# Side-chain swaps in a minibinder for a YdhG-like domain-containing protein

The target, a YdhG-like domain-containing protein: MWQCPKCKRVFKRKNQSHYCGEKPTTIDEYIARQEKEIQPLLIELKDIINKAIPEAKATIAWGMPTWKNNDNIIHFAVNKNDISLYPGKEAVLFFHDHLSDYKVHNGVIKILFTQPLSEKLITKIAKWCYLQDINQE

The starting design, a 76-residue minibinder: SINMHLRGFKYVIKNAKTDALKAIAMKMYPLLTELIMLDGDDVPMSKKKAKKMMKKIMKELRKLMKQARKLIKAMQ

Folding the sequences together gives this model.
């Protein structure tokens, strides 16, 4: 499986020729362009974050699902075999002891498609990131 | 809910033009952090103890919010 770096659509073959149309402008559009088998997982992730920080604006930034208030708070992106969650370096450091089940690299949390989402942990991370964003006002 | 208290904190921060309001925000921040971490059934303590601590924190947050609303109203 290969994701076009421009339109974010997923195809069976690397560099598969396609009509590379408009970039996604909403999180729902981004998700709809992913492989159908992983879409329920992405919808669940979106719903968890939306419920956790309903006051934040759900949008696209850097070609990724993004939640924003004063600044960008948290992002996610779909990769070949996992999801990258981008809560920021400070969040990864603060939650370090809660992240033993995940690969973590330089402020990024990797969630395998085969892992269940921890709604409780993701909720805590999102709310904490939002609290930091508010505190900067 | 926790979101109600986060909304209250945002309101205080947005209006924190005086040292008194800034001091209230500084007291609210660590309480909100602790409240976020205590919520749910994945904490390393009994649910009864966590619920008691959350109730105490929420009571203090309501007190701080009442003080903040009074000060903000006086500015208007």
């Amino acid at each position: 499986m290969w994701q076009c770096p421009k339109c974010k659509r997923v195809f069976k073959r690397k560099n598969q020729s396609h009509y590379c149309g408009e970039k996604p402008t909403t999180i729902d559009e981004y998700i709809a362009r992913q492989e159908k088998e992983i879409q329920p997982l992405l919808i669940e992730l979106k719903d968890i974050i939306n419920k956790a920080i309903p006051e934040a604006k759900a949008t696209i930034a850097w070609g990724m699902p993004t939640w924003k208030n004063n600044d960008n708070i948290i992002h996610f992106a779909v990769n070949k075999n996992d999801i990258s969650l981008y809560p920021g370096k400070e969040a990864v450091l603060f939650f370090h002891d809660h992240l033993s089940d995940y690969k973590v690299h330089n402020g990024v949390i990797k969630i395998l498609f085969t892992q269940p989402l921890s709604e409780k942990l993701i909720t805590k991370i999102a709310k904490w990131c939002y609290l930091q964003d508010i505190n900067q006002e | 809910s926790i979101n109600m208290h986060l909304r209250g904190f945002k309101y205080v921060i947005k209006n924190a033009k005086t040292d008194a309001l800034k001091a209230i925000a500084m007291k609210m921040y660590p309480l909100l952090t602790e409240l976020i971490m205590l919520d749910g059934d994945d904490v390393p303590m009994s649910k009864k103890k966590a619920k008691k601590m959350m109730k105490k924190i929420m009571k203090e947050l309501r007190k701080l919010m009442k003080q903040a609303r009074k000060l903000i109203k006086a500015m208007q």

The site centres on a helical stretch of the target that carries Lys124, Lys127, Tyr130, Leu131, Gln132, Ile134 and Asn135. The target also contributes the helical residues Phe94 and Phe95, along with Pro54, Glu55, Asn69 and Glu137 in loops. The binder meets this surface with its first two helices and the loop that follows them.

All structures and binding effects described here are computed, and none has been measured. Each candidate makes one swap in the parent, meaning the best design so far, and only a swap that improves on the parent is carried forward.

## 1. Tryptophan in place of Phe9

Phe9, in the binder's first helix, rests against the target's Leu131, Ile134 and Asn135. What happens with tryptophan in its place?

Result: Predicted binding is much weaker, and Phe9 stays. The candidate has no reliable bound arrangement, so its contacts cannot be read. Tryptophan's double ring may be too large for a space that suits phenylalanine.

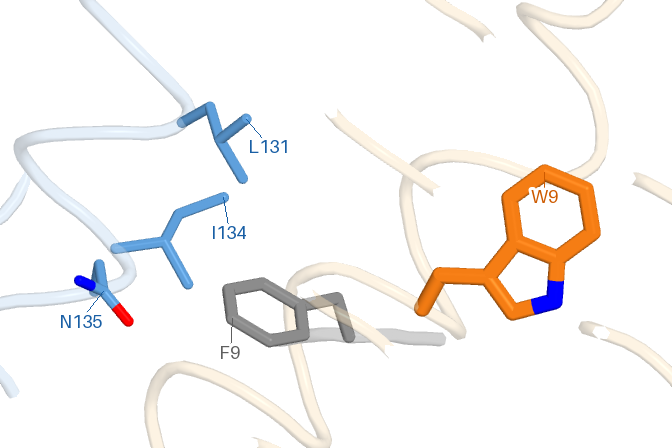
Tryptophan in place of Phe9, overlaid on the parent's pose, with the old side chain gray, the new one orange, and target residues Leu131, Ile134 and Asn135 blue. Only one of the repeated predictions is pictured each time, with dashes for its possible hydrogen bonds; only those that persist from model to model count as bonds in the text.

## 2. Phenylalanine in place of Leu32

From the binder's second helix, Leu32 touches the target's Leu131. How does phenylalanine, another hydrophobic residue, fare here?

Result: The swap makes predicted binding far weaker and is dropped. The binder can no longer be placed on the target with confidence. A rigid aromatic ring probably cannot fit where the smaller, branched leucine sits.

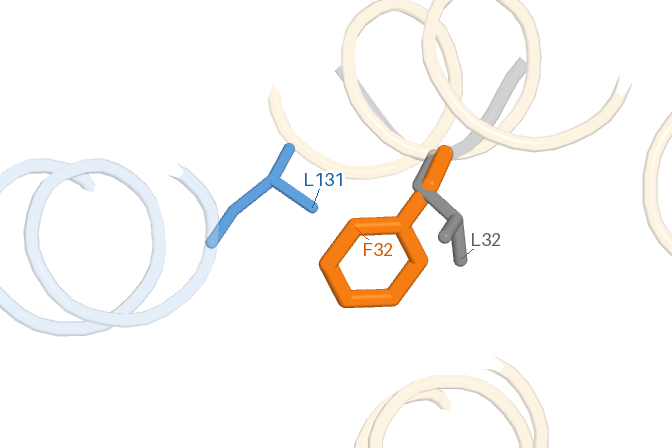
Phenylalanine in place of Leu32, superimposed on the parent's pose beside target Leu131.

## 3. Tyrosine in place of Asn3

Near the start of the binder's first helix, Asn3 lies against target Pro54 and hydrogen-bonds to target Lys127. What does tyrosine do in its place?

Result: Predicted binding is about the same, so Asn3 remains. Tyrosine keeps the Pro54 contact and gives up the bond to Lys127, instead touching and hydrogen-bonding to target Glu55. The gain and the loss appear to cancel.

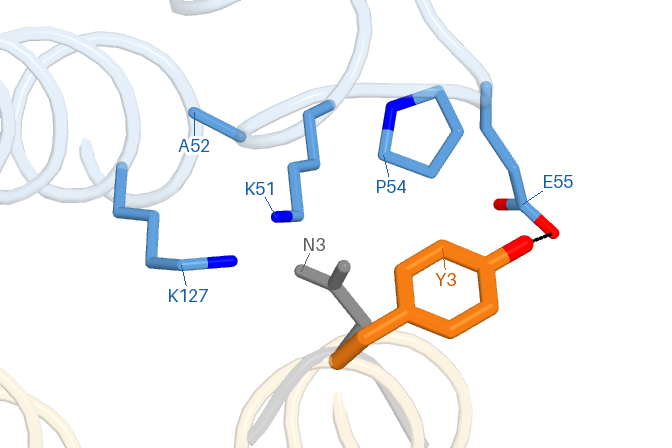
Tyrosine in place of Asn3, with target Lys51, Ala52, Pro54, Glu55 and Lys127.

## 4. Lysine in place of Tyr29

Tyr29, in the binder's second helix, lies across the target's Leu131, Gln132 and Asn135 and forms a hydrogen bond with Gln132. What follows when it becomes lysine?

Result: Far weaker predicted binding leaves the parent as it is. No dependable model of the complex emerges. A flexible, charged chain presumably cannot replace the broad ring that covers Leu131 and its polar neighbours.

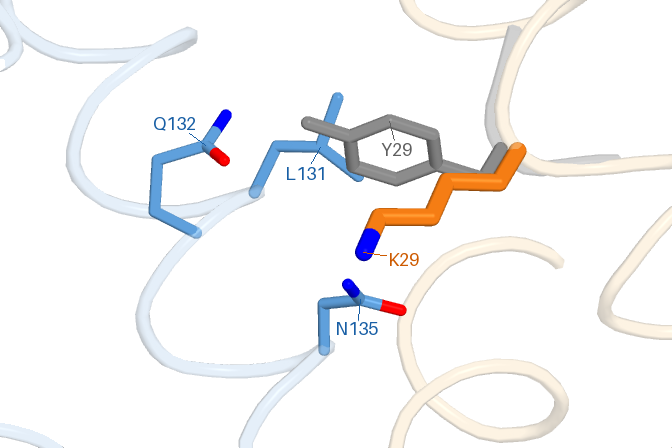
Lysine in place of Tyr29, overlaid on the parent's pose with target Leu131, Gln132 and Asn135.

## 5. Lysine in place of Ile13

The binder's Ile13, in the first helix, contacts Ile134 and Glu137 at the end of the target chain. What is the effect of lysine here?

Result: Predicted binding is much stronger, and this candidate becomes the parent. Lys13 still touches Ile134, and it now lies against target Asn135 and hydrogen-bonds to that residue's backbone. Backbone carbonyls at the end of a helix often lack partners, so lysine probably suits this spot by offering one while its carbon chain preserves some packing.

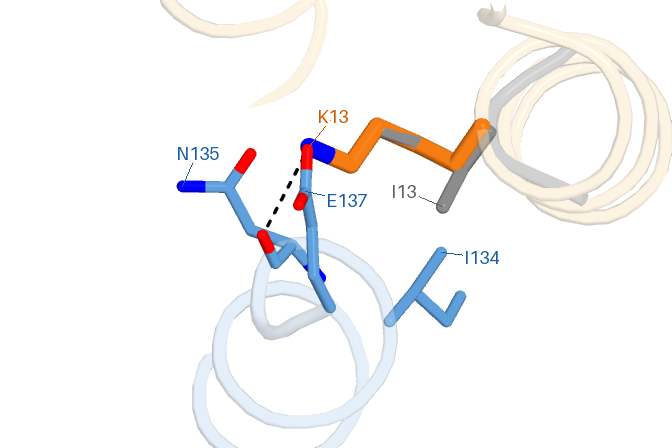
Lysine in place of Ile13, with target Ile134, Asn135 and Glu137.

## 6. Proline in place of Asp19

Asp19 belongs to the binder's second helix and makes no lasting contact with the target. Does proline there change anything?

Result: Predicted binding is essentially unchanged, and the swap is not kept. Proline makes no lasting contact either. It often disrupts helices, but seems to be tolerated at this position.

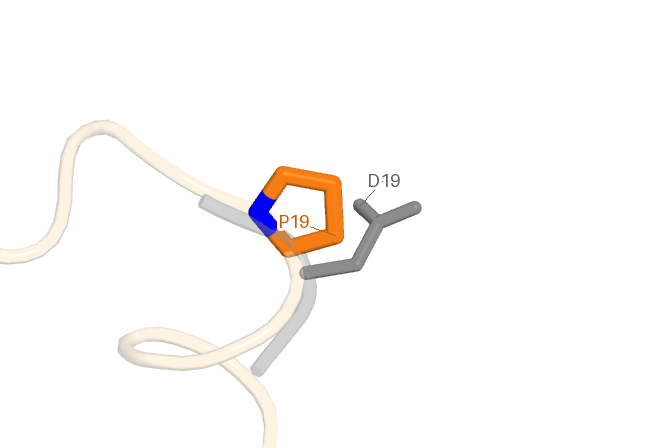
Proline in place of Asp19, with no target residue near enough to draw.

## 7. Arginine in place of Lys10

Lys10, in the binder's first helix, hydrogen-bonds to target Asn69 and leans on target Ile134. How does arginine, with the same charge, compare?

Result: The candidate is about level with the parent in predicted binding, so Lys10 stays. Arginine keeps both interactions and adds a salt bridge to target Glu55, while the binder's Lys13 loses touch with Ile134. That loss may offset the bridge, or the bridge may simply be worth little.

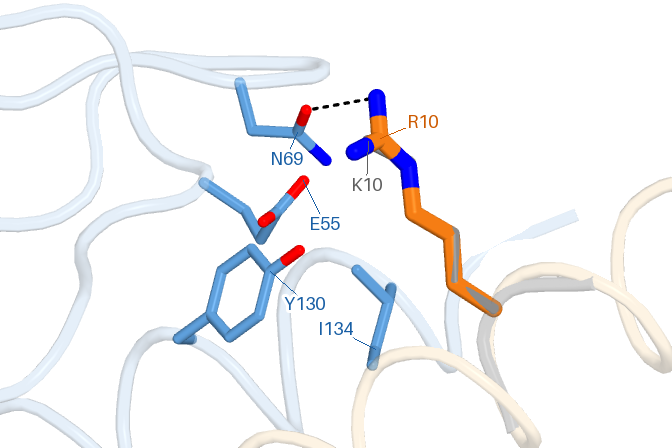
Arginine in place of Lys10, with target Glu55, Asn69, Tyr130 and Ile134.

## 8. Arginine in place of Lys13

The parent's Lys13 touches target Ile134 and Asn135 and bonds to the backbone of Asn135. What happens when arginine takes this position?

Result: There is little change in predicted binding, and Lys13 is retained. Arginine hydrogen-bonds to the backbones of target Asn135 and Gln136 and still rests on Asn135, but leaves Ile134. Either positively charged hydrogen-bond donor seems able to serve here.

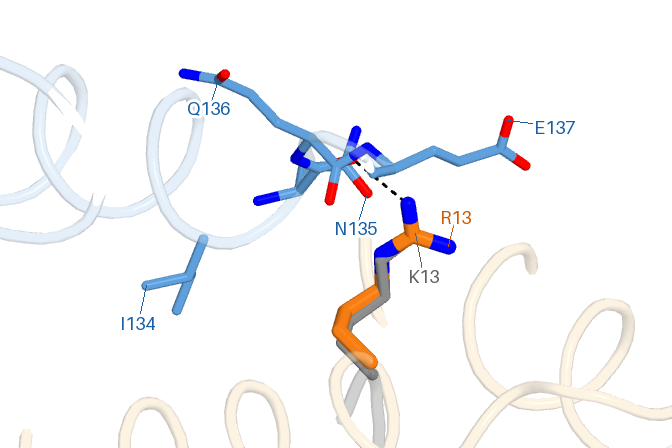
Arginine in place of Lys13, with target Ile134, Asn135, Gln136 and Glu137.

## 9. Glutamine in place of Met37

Met37, in the binder's second helix, sits against the target's Phe94, Phe95 and Lys124, with a backbone hydrogen bond to Lys124. How does glutamine, similar in length but polar, perform?

Result: Predicted binding is far weaker, so Met37 stays. Glutamine retains the backbone bond and the Phe94 contact but loses the packing against Phe95 and Lys124. The target's aromatic rings likely favor methionine's nonpolar, sulfur-containing chain over an amide.

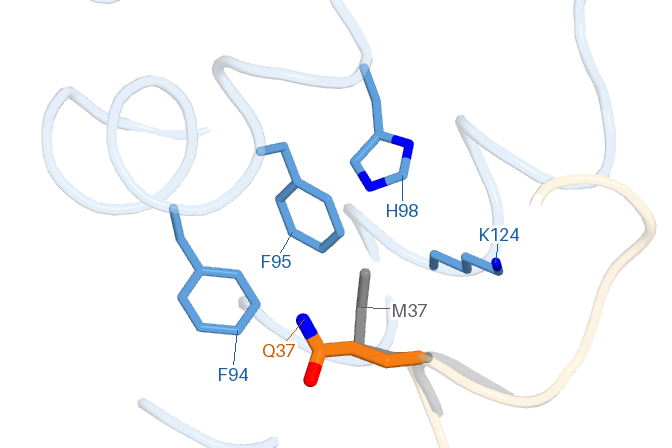
Glutamine in place of Met37, with target Phe94, Phe95, His98 and Lys124.

## 10. Tyrosine in place of Ile36

Ile36, in the binder's second helix, lies among the target's Lys124, Lys127 and Leu131. What comes of putting tyrosine there?

Result: The candidate shows much weaker predicted binding and is set aside. Its position on the target is uncertain. Leu131 and the carbon chains of the lysines plausibly form a shallow hydrophobic seat that is too small for tyrosine.

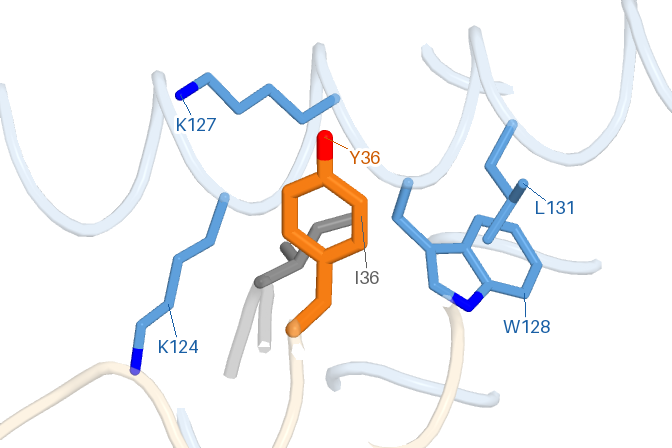
Tyrosine in place of Ile36, with target Lys124, Lys127, Trp128 and Leu131.

## 11. Alanine in place of Met37

The binder's Met37 reaches target Phe94, Phe95 and Lys124 and also makes a backbone bond to Lys124. What if it is shortened to alanine?

Result: Predicted binding becomes much weaker, and the parent keeps methionine. Only the backbone hydrogen bond survives at this position. Since glutamine also keeps that bond and fares poorly, the value of Met37 appears to lie in its side-chain packing.

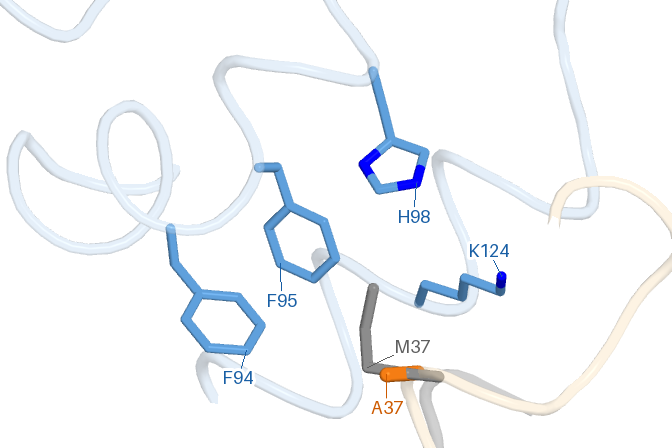
Alanine in place of Met37, with target Phe94, Phe95, His98 and Lys124.

## 12. Glutamine in place of Ile36

The branched side chain of the binder's Ile36 meets target Lys124, Lys127 and Leu131. How does a flexible, polar glutamine compare?

Result: Glutamine makes predicted binding far weaker, and Ile36 remains. No trustworthy bound structure is found. Bulk alone is unlikely to explain both this outcome and tyrosine's, which suggests that the position needs a side chain both compact and nonpolar.

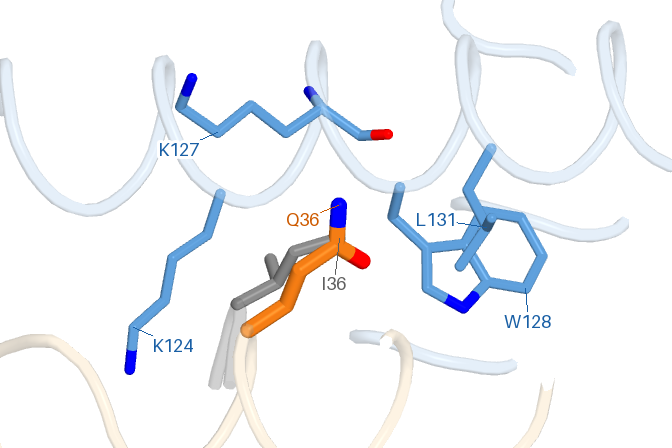
Glutamine in place of Ile36, with target Lys124, Lys127, Trp128 and Leu131.

## 13. Histidine in place of Leu32

The binder's Leu32 makes a hydrophobic contact with target Leu131. What does histidine, smaller and more polar than phenylalanine, do here?

Result: Predicted binding is much weaker, and the swap is discarded. The way the two proteins meet is left unresolved. Both rings tried here fare poorly despite their different polarity, so leucine's aliphatic shape may matter, either against Leu131 or within the binder's own fold.

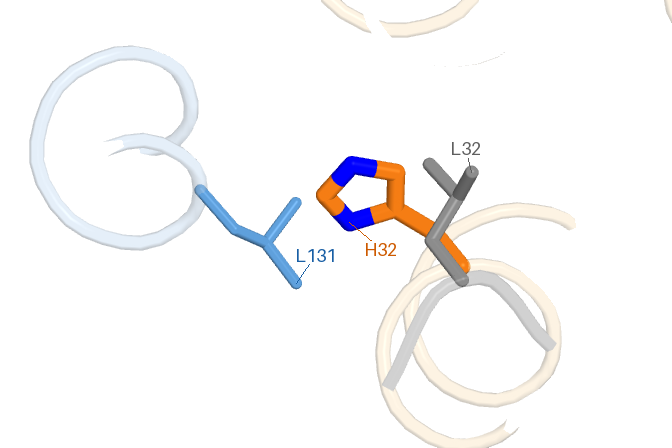
Histidine in place of Leu32, laid over the parent's pose next to target Leu131.

## 14. Threonine in place of Lys10

The long side chain of the binder's Lys10 bonds to target Asn69 and touches target Ile134. What is the effect of a short, uncharged threonine?

Result: Predicted binding holds roughly steady, and the parent is unchanged. Threonine loses the Asn69 bond and only grazes target Tyr130 and Ile134. Taken with the arginine candidate, this suggests that contacts from position 10 contribute little overall.

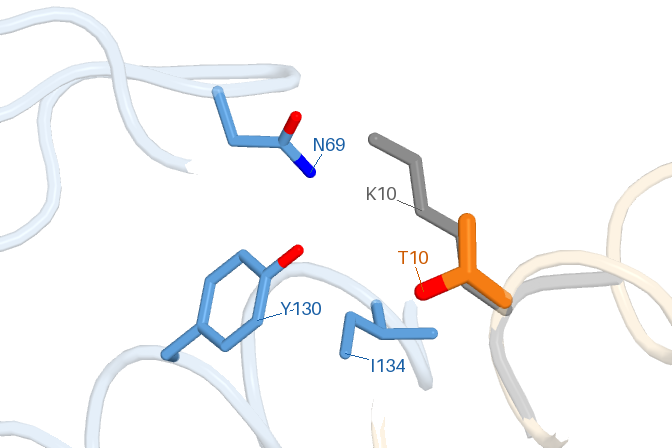
Threonine in place of Lys10, with target Asn69, Tyr130 and Ile134.

## 15. Lysine in place of Pro44

Pro44 sits in the loop after the binder's second helix and has no persistent contact with the target. What happens with lysine in its place?

Result: Predicted binding is stronger, and the new parent carries both Lys13 and Lys44. Lys44 has no persistent target contact either, although elsewhere Lys13 now touches target Glu137. The contacts do not clearly explain the gain; altered loop flexibility or charge might contribute.

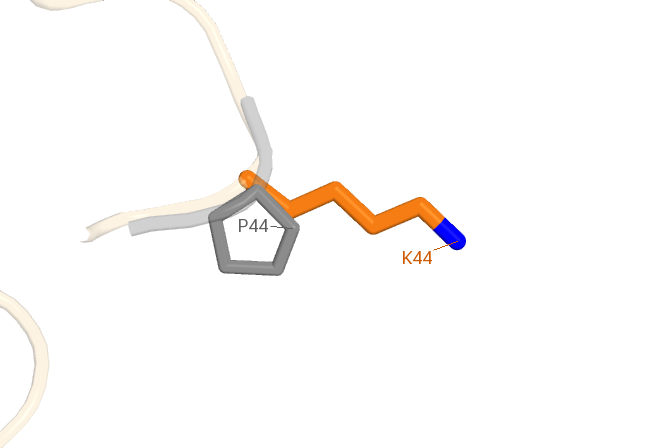
Lysine in place of Pro44, with no target residue close enough to show.

## 16. Methionine in place of Lys13

In this parent, Lys13 lies against target Ile134, Asn135 and Glu137 and bonds to the Asn135 backbone. How does methionine, long but uncharged, fare?

Result: The swap gives weaker predicted binding, so Lys13 stays. Methionine touches the same residues but cannot make the hydrogen bond. Together with the isoleucine and arginine comparisons, this points to a charged, hydrogen-bonding tip as the useful feature.

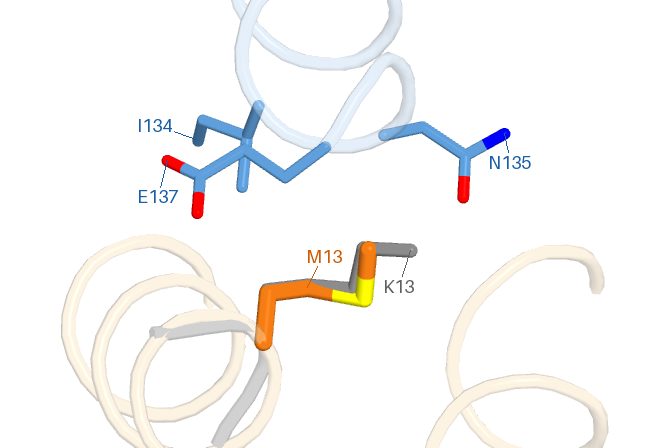
Methionine in place of Lys13, with target Ile134, Asn135 and Glu137.

## 17. Glutamate in place of Val43

Val43, in the binder's loop, only brushes target Lys124. What does a negatively charged glutamate do there?

Result: Predicted binding is about the same, and Val43 is kept. Glutamate forms no stable contact with the target, so the opposite charges yield no lasting salt bridge. The binder's Lys13 also loses its contact with target Glu137, which suggests that this contact matters little.

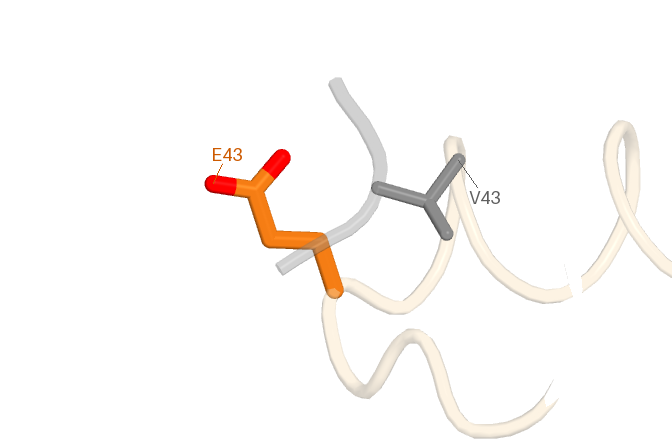
Glutamate in place of Val43, with the parent overlaid on the candidate's pose and no target residue near enough to draw.

## Which design comes out best?

The best design is candidate 15, which has lysine in place of Ile13 and lysine in place of Pro44. Its predicted binding is much stronger than that of the starting design, and its interface is modelled with confidence.

Its sequence: SINMHLRGFKYVKKNAKTDALKAIAMKMYPLLTELIMLDGDDVKMSKKKAKKMMKKIMKELRKLMKQARKLIKAMQ

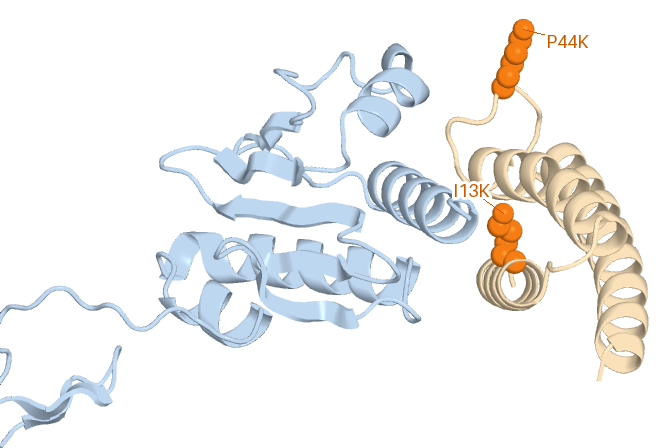
The whole final complex, with the target pale blue, the binder pale orange, and the changed side chains, Lys13 and Lys44, as orange spheres.

## What does this target want from a binder?

The predictions favor a closely fitted, largely hydrophobic cluster around target Leu131, made from the binder's Phe9, Tyr29, Leu32 and Ile36. They prefer single aromatic rings at positions 9 and 29 and branched aliphatic chains at 32 and 36. At binder position 37, they favor a long nonpolar chain such as methionine, which reaches both Phe94 and Phe95 on the target.

Beyond that cluster, the predictions favor lysine or arginine at binder position 13, where either can hydrogen-bond to the backbone of target Asn135. They also prefer lysine to proline at 44, for reasons that remain unclear. Binder positions 3, 10, 19 and 43 tolerate the swaps tried. The final model also has Leu6 against target Leu131, and salt bridges from binder Arg7, Asp41 and Asp42 to target Glu55, Lys120 and Lys124 respectively, but no candidate tests their importance.

The predictions argue against putting larger rings or more polar side chains into the central cluster, shortening Met37 or making it polar, and using a purely hydrophobic residue at position 13.